# A minibinder for a Spiroplasma DNA methyltransferase

The surface this binder covers is a patch of helices and neighbouring loops, with hydrophobic side chains lying among charged ones. It belongs to methylated-DNA--[protein]-cysteine S-methyltransferase from Spiroplasma, and the binder is a helical protein of 67 residues. Nothing here is measured in an experiment: all structures and binding effects are computational predictions.

Target sequence: MAKNYGYYHSPIGLLEVIGGQEIIKISLIENVGNRNLSLDSSNNPIVSKCIKQLQQYFEEQLQTFDIPLVIRGTEFQELVWNEVAKIPYGEAISYQEIAKRINRPNALRAVGTAVGKNPIPIIIPCHRVVRAGKSKIIRFGWGKERKIFLQNLEQKKN

Starting binder: MSDLDDINDSLDRVERELEALSPEAFATQRMFHEAVRADRSLSRELRRRYAEIILESARALAEEERQ

This is the structural model for those sequences.
Amino acid sequence: MAKNYGYYHSPIGLLEVIGGQEIIKISLIENVGNRNLSLDSSNNPIVSKCIKQLQQYFEEQLQTFDIPLVIRGTEFQELVWNEVAKIPYGEAISYQEIAKRINRPNALRAVGTAVGKNPIPIIIPCHRVVRAGKSKIIRFGWGKERKIFLQNLEQKKN
Amino acid sequence: MSDLDDINDSLDRVERELEALSPEAFATQRMFHEAVRADRSLSRELRRRYAEIILESARALAEEERQ
């Protein structure tokens, strides 16, 4: 099974998109290593489409992704990620609300961990999950600075 | 007055405001801003928009740390 890689230089850093018949993972790349950033992903239309949609998202021309995904994890992780995927652009819900929606209201800490292990950030919008009330703690797999950027990008312009 | 002068003034203002929040903190936001300023593929409007998001994000983080 051939995986295809694509790269997009976003305002929050270099993103690596990995996919086949579906998108599998999006990673923030802090060390290029042996990666060939000029790889042409045109041979995989799903990866190419994903990169185009990411560009459109950051340019504020796309609010809803239309791209096939595969998410693989524990049963609990997949329940969490499926609920996160439903959060609309520009909105936010609490970790407690996620726990409630998956019928695990006492699993707040475990929900937080699962949200942080999201394999496809941005498209599965874990940046839209927040702590209830006035919380000092901001959690995001790519760091709080990038989470806040994504949240502010999605704010309505007046 | 040229549109290029207006954009550069806006980006310079954001840089000054980031420094006023803290000359030592917000290294990540400063890195984002430097990358945005240098990216020739971005339109002037996108560059301005990203710079303002970067500044808003730094302000939000400064508020959270005072809590």

The binder's third helix lies across the target's I148, F149, N152 and L153 and reaches P11, F58 and E60. Its second helix meets the target's I12, E145 and R146. Each round makes one swap in the parent, the best design so far, and is compared with it.

## Along the third helix

Problem 1. The binder's E64, near the end of this helix, only grazes the target's S135, K136 and I138. How does predicted binding shift, if at all, with E64->Q?

Solution. It doesn't shift appreciably, and the parent stays. Glutamine settles against I138, but neither this contact nor the lost charge seems to matter much at the rim.

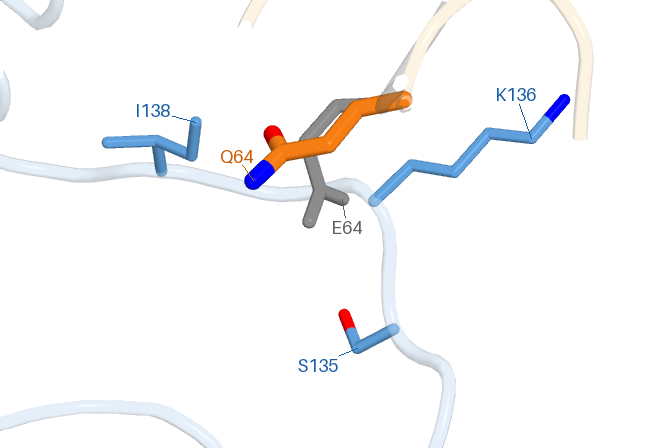
E64->Q beside the target's S135, K136 and I138, with the old side chain gray, the new one orange and target residues blue. The close-ups each come from a single predicted structure, whose polar contacts are dashed; the description keeps to bonds found in a majority of the models.

Problem 2. The binder's S57 rests against the target's I148 and hydrogen bonds to N152. Is S57->Y likely to harm binding?

Solution. Yes, the prediction is far worse, and the variant has no reliable docking position. A tyrosine ring probably cannot fit where a small serine sits so close to the target's helix.

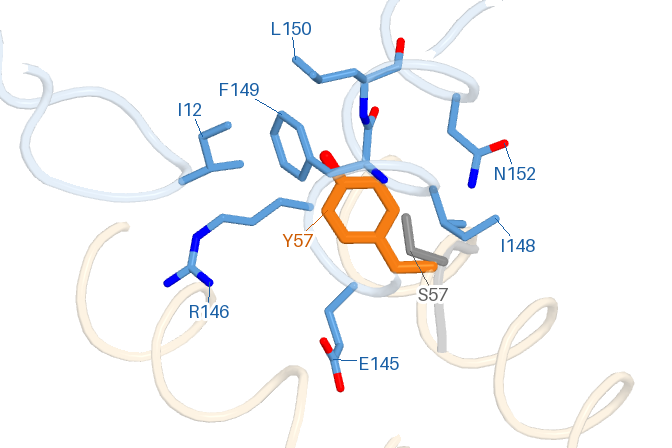
S57->Y overlaid on the parent's pose, near the target's E145, I148, F149 and N152.

Problem 3. The binder's I53 nestles among the target's F149, N152 and L153. In what direction, if any, would I53->L move predicted binding?

Solution. It stays about put, so the parent remains. Leucine reaches the same three residues, suggesting that either aliphatic shape suits this spot. Elsewhere, the binder's V36 gains contact with P11, while its R49 and S57 lose their hydrogen bonds to the L153 backbone and N152, respectively.

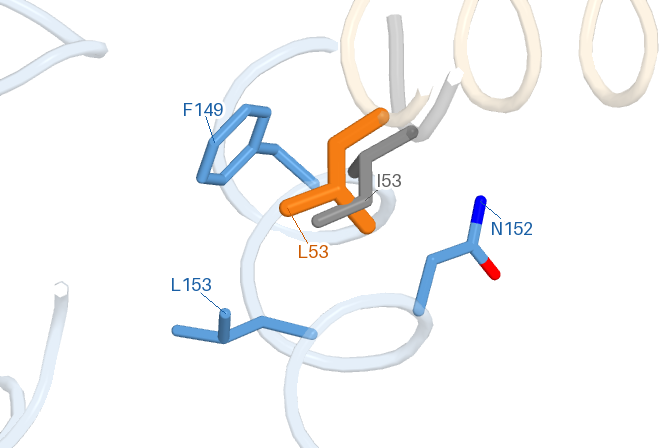
I53->L with the target's F149, N152 and L153.

Problem 4. The binder's S57 offers both contact with I148 and a hydroxyl for N152. How does modelled binding shift with S57->A?

Solution. It shifts downward, and serine stays. Alanine still touches I148 but cannot hydrogen bond to N152, and new contacts from the binder's F32 and R49 do not compensate. The hydroxyl probably helps, although round 3 loses the same bond without a net cost.

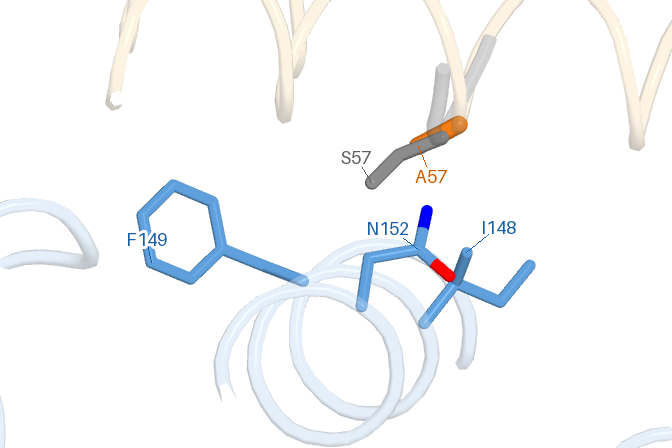
S57->A with the target's I148, F149 and N152.

Problem 5. The binder's I54 lies against the ring of the target's F149. Is I54->D expected to be harmful to binding?

Solution. Yes, severely, and no convincing complex emerges. Aspartate likely removes hydrophobic contact and puts a charge where water has poor access.

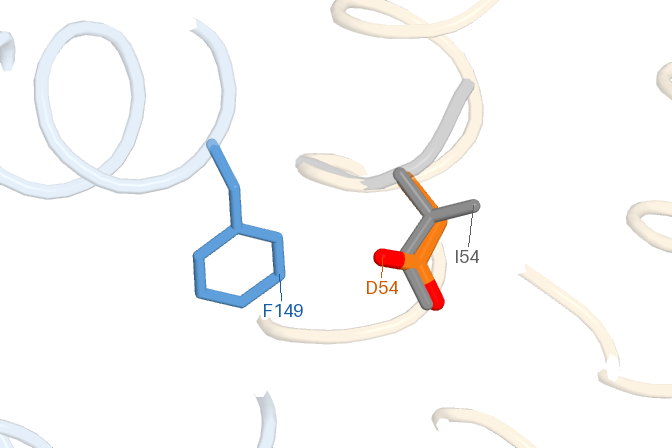
I54->D with the target's F149.

Problem 6. The binder's E56 just brushes the target's N152. Which way, if any, would E56->N move computed binding?

Solution. Neither way to speak of, and the parent stands. Asparagine also just brushes N152, so the acid appears dispensable. The binder's S57 loses its hydrogen bond, perhaps offset by F32 reaching E145 and F149 and by R49 bonding to the N152 backbone.

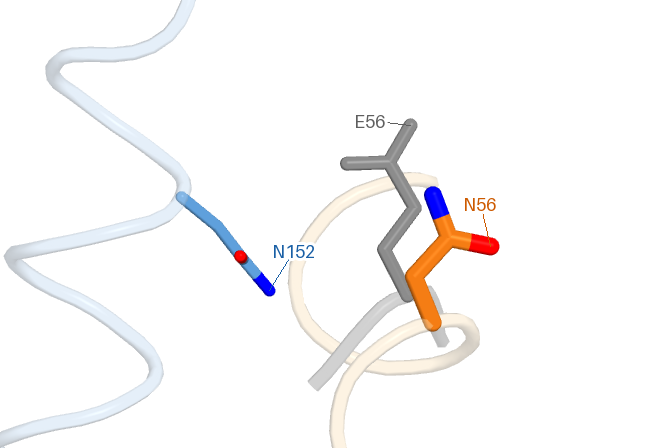
E56->N with the target's N152.

Problem 7. E56->A cuts that same glutamate, with its faint touch on N152, down to a methyl group. Does predicted binding shift?

Solution. Hardly at all, and the swap is not kept. Alanine remains at the fringe of N152, supporting the idea that this side chain supplies little direct contact.

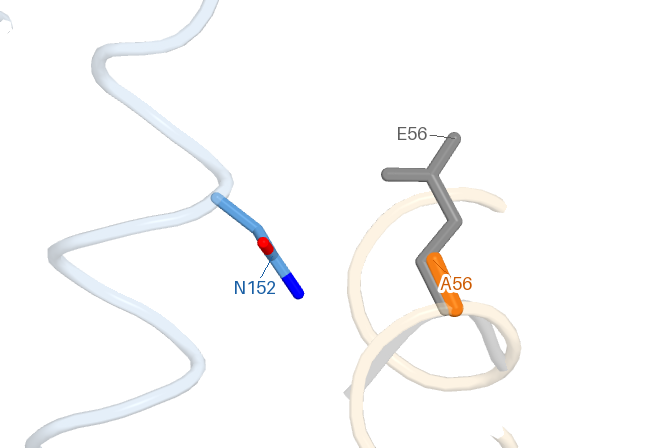
E56->A with the target's N152.

Problem 8. The binder's I53 fills the space by the target's F149, N152 and L153. Is I53->H likely to harm binding?

Solution. Yes, it is predicted to be very harmful, and the binder's placement becomes uncertain. Since leucine is tolerated, the likely trouble is a flat, polar ring in a site suited to aliphatic side chains.

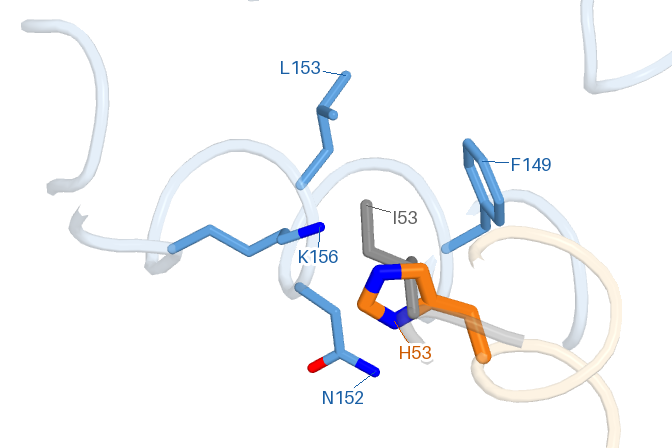
I53->H with the target's F149, N152, L153 and K156.

Problem 9. The binder's Y50 presses on the target's P11 and F58 and hydrogen bonds to the F58 backbone. In what direction, if any, would Y50->K move expected binding?

Solution. Sharply downward, with no dependable pose. Lysine has length, but its flexible, charged chain is probably a poor substitute for a ring lying against proline and phenylalanine.

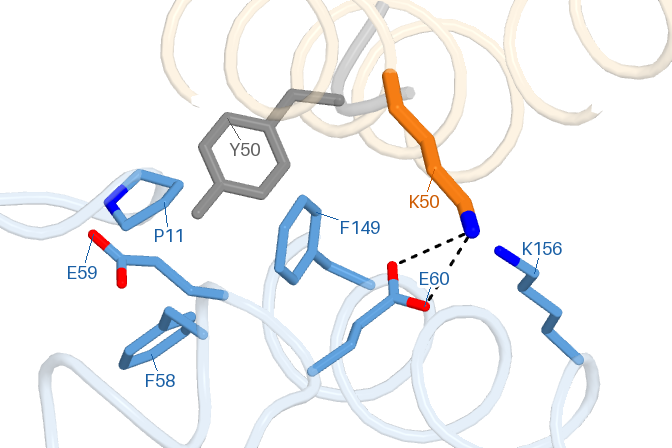
Y50->K with the target's P11, F58, E59, E60 and F149.

Problem 10. Y50->V puts a small hydrophobic residue in place of that ring against P11 and F58. How does predicted binding shift?

Solution. It shifts far downward, again without a trustworthy pose. Valine is short and has no hydroxyl. Taken with lysine, this suggests that the site needs tyrosine's ring, its backbone hydrogen bond, or both.

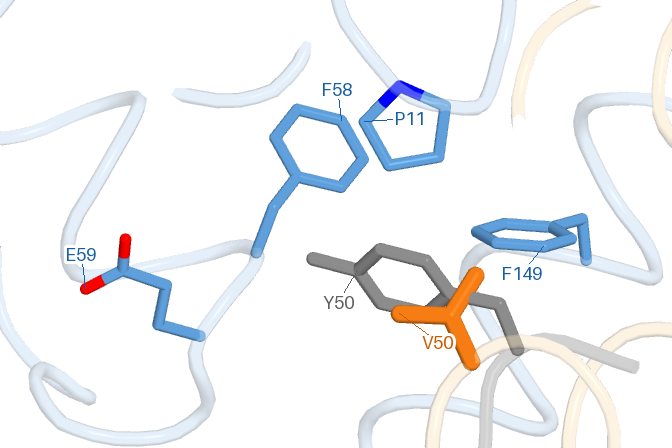
Y50->V with the target's P11, F58, E59 and F149.

Problem 11. The binder's S57 sits against I148 and bonds to N152, and aspartate is another small polar residue. Is S57->D likely to harm binding?

Solution. Yes, the predicted loss is large, and the variant cannot be placed with confidence. A carboxylate beside the target's hydrophobic I148 and F149 is probably costly to strip of water.

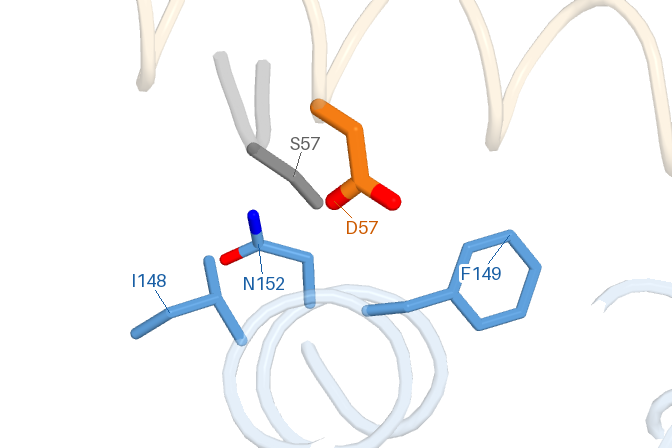
S57->D overlaid on the parent's pose, with the target's I148, F149 and N152.

## The second helix and the periphery

Problem 12. The binder's F32, on the second helix, lies on the target's I12 and R146. Which way, if any, would F32->R move modelled binding?

Solution. Far downward. Arginine touches the same two residues, and the binder's A60 gains contact with I148, but a positive charge now sits close to R146. Repulsion, together with the lost ring, is the likely cause.

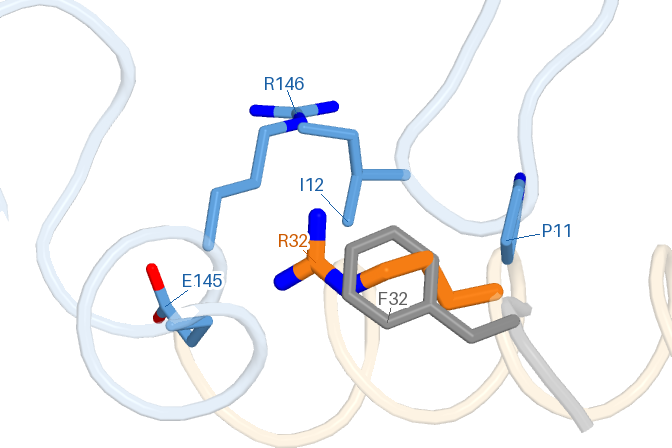
F32->R with the target's P11, I12, E145 and R146.

Problem 13. Back at the edge of the third helix, the binder's E56 makes only glancing contact with N152. How does predicted binding shift with E56->R?

Solution. It shifts steeply downward. Arginine finds no lasting partner, the pose moves, and the binder's I53 and S57 lose their packing on N152 and I148, respectively. Since asparagine and alanine are tolerated, arginine's bulk or positive charge may be responsible, though its contacts do not show how.

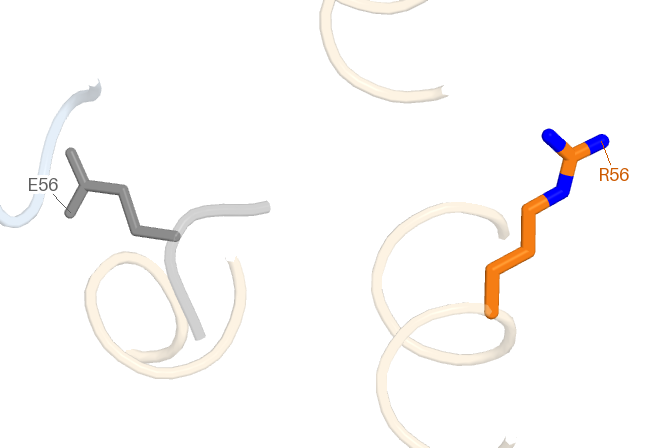
E56->R, with the parent laid onto the variant's pose and no target residue near enough to draw.

Problem 14. The binder's S10, on the first helix, has no consistent contact with the target. Is S10->D likely to harm binding?

Solution. No, it is predicted to be neutral, and the parent is unchanged. Aspartate also stays clear of the target, which probably explains the indifference.

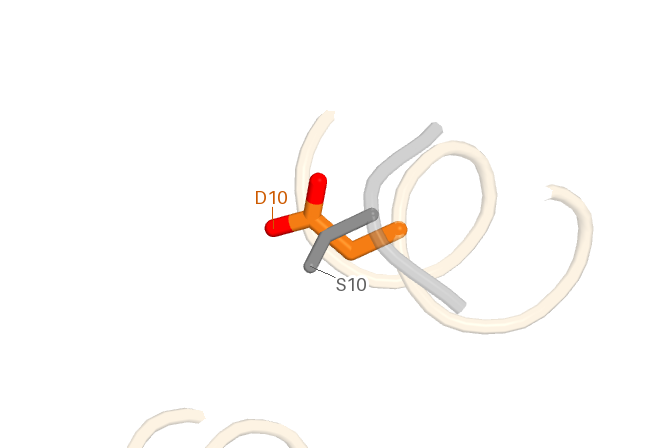
S10->D, with no target residue near enough to draw.

Problem 15. The binder's S41, in the loop between the second and third helices, also has no steady partner on the target. In what direction, if any, would S41->R move computed binding?

Solution. Strongly upward, and this variant becomes the parent. Arginine only skims the target's H9. Elsewhere, the binder's A25 and F32 gain contact with E145 as Q29 loses it, and S57 comes away from I148. These small changes do not explain so large a gain.

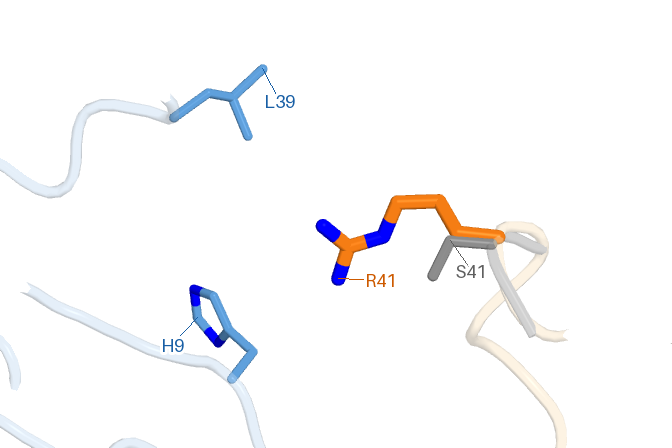
S41->R with the target's H9 and L39.

## Around the target's E145 and F149

Problem 16. In the parent, now carrying R41, S57 hydrogen bonds to the target's N152 but no longer rests on I148. How does predicted binding shift with S57->T?

Solution. It shifts upward, and T57 joins R41 in the parent. Threonine keeps the hydrogen bond and packs against both I148 and F149. The binder's F32 also reaches F149 and its A35 meets P11, while E56 loses contact with N152. Set beside alanine, aspartate and tyrosine, this suggests a site for a small, uncharged hydroxyl residue, with room for an extra methyl group.

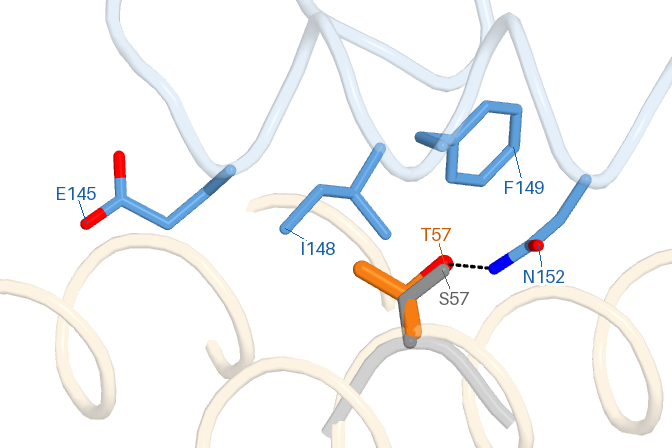
S57->T with the target's E145, I148, F149 and N152.

Problem 17. The binder's T28, on the second helix, leans on the target's E145. Is T28->V, which trades a hydroxyl for a methyl, likely to harm binding?

Solution. Yes, the predicted harm is large, and threonine stays. Valine scarcely reaches E145. The binder's A27, M31 and T57 now touch that glutamate, while A25 and F32 leave it and F32 also loses I12. A polar group may suit this charged neighbour better and help seat the helix.

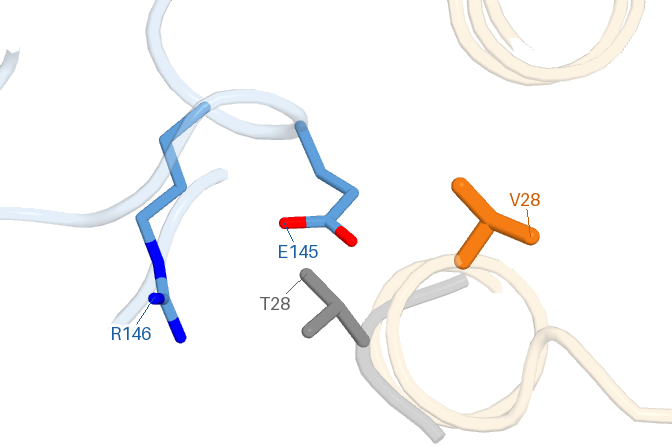
T28->V with the target's E145 and R146.

Problem 18. The binder's F32 now spans the target's I12, E145, R146 and F149. Which way, if any, would F32->M move expected binding?

Solution. Downward, so phenylalanine stays. Methionine touches the same residues, and the binder's V36 replaces A35 against P11. The contacts alone do not explain the drop, but a rigid ring may fill this space better than the flexible chain of either methionine or arginine.

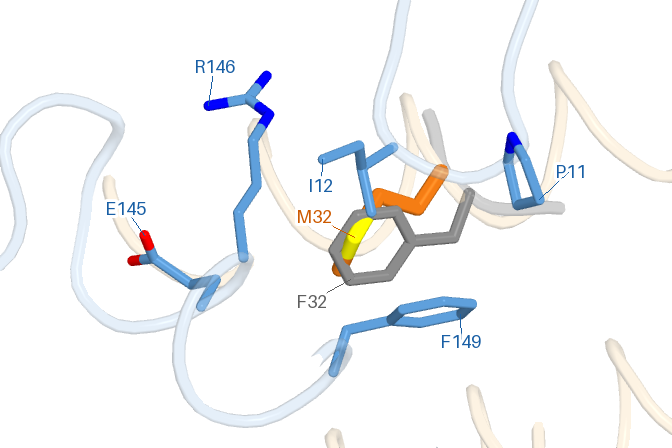
F32->M with the target's P11, I12, E145, R146 and F149.

## What this target wants

The best design carries S41->R and S57->T. It is predicted to bind far better than the start, with a confidently modelled interface.

Final binder: MSDLDDINDSLDRVERELEALSPEAFATQRMFHEAVRADRRLSRELRRRYAEIILETARALAEEERQ

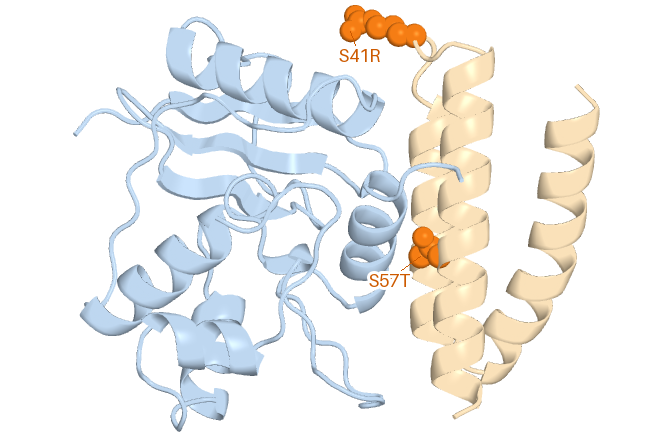
The final complex, with the target pale blue, the binder pale orange and the side chains that differ from the start as orange spheres.

The predictions favor a hydrophobic core around the target's F149, with isoleucine or leucine at binder position 53 and isoleucine at 54. Tyrosine at 50 covers P11 and F58 and bonds to the backbone, while threonine at 57 combines close packing with a hydrogen bond to N152. On the second helix, they favor phenylalanine at 32 and threonine at 28. Arginine at 41 is favored too, for reasons that remain unclear.

Around this core, the binder's L61 lies on K144, E145 and I148, its R49 forms a salt bridge with E60, and its E64 and E65 pair with K144. Of these, only position 64 is varied, and it accepts glutamine in the starting design. Positions 10 and 56 also allow some freedom.

The predictions weigh against lysine or valine at 50, histidine at 53, aspartate at 54, and a charge, a large ring or a missing hydroxyl at 57. They also disfavor valine at 28, arginine or methionine at 32, and arginine at 56, even though that position lies at the edge of the interface.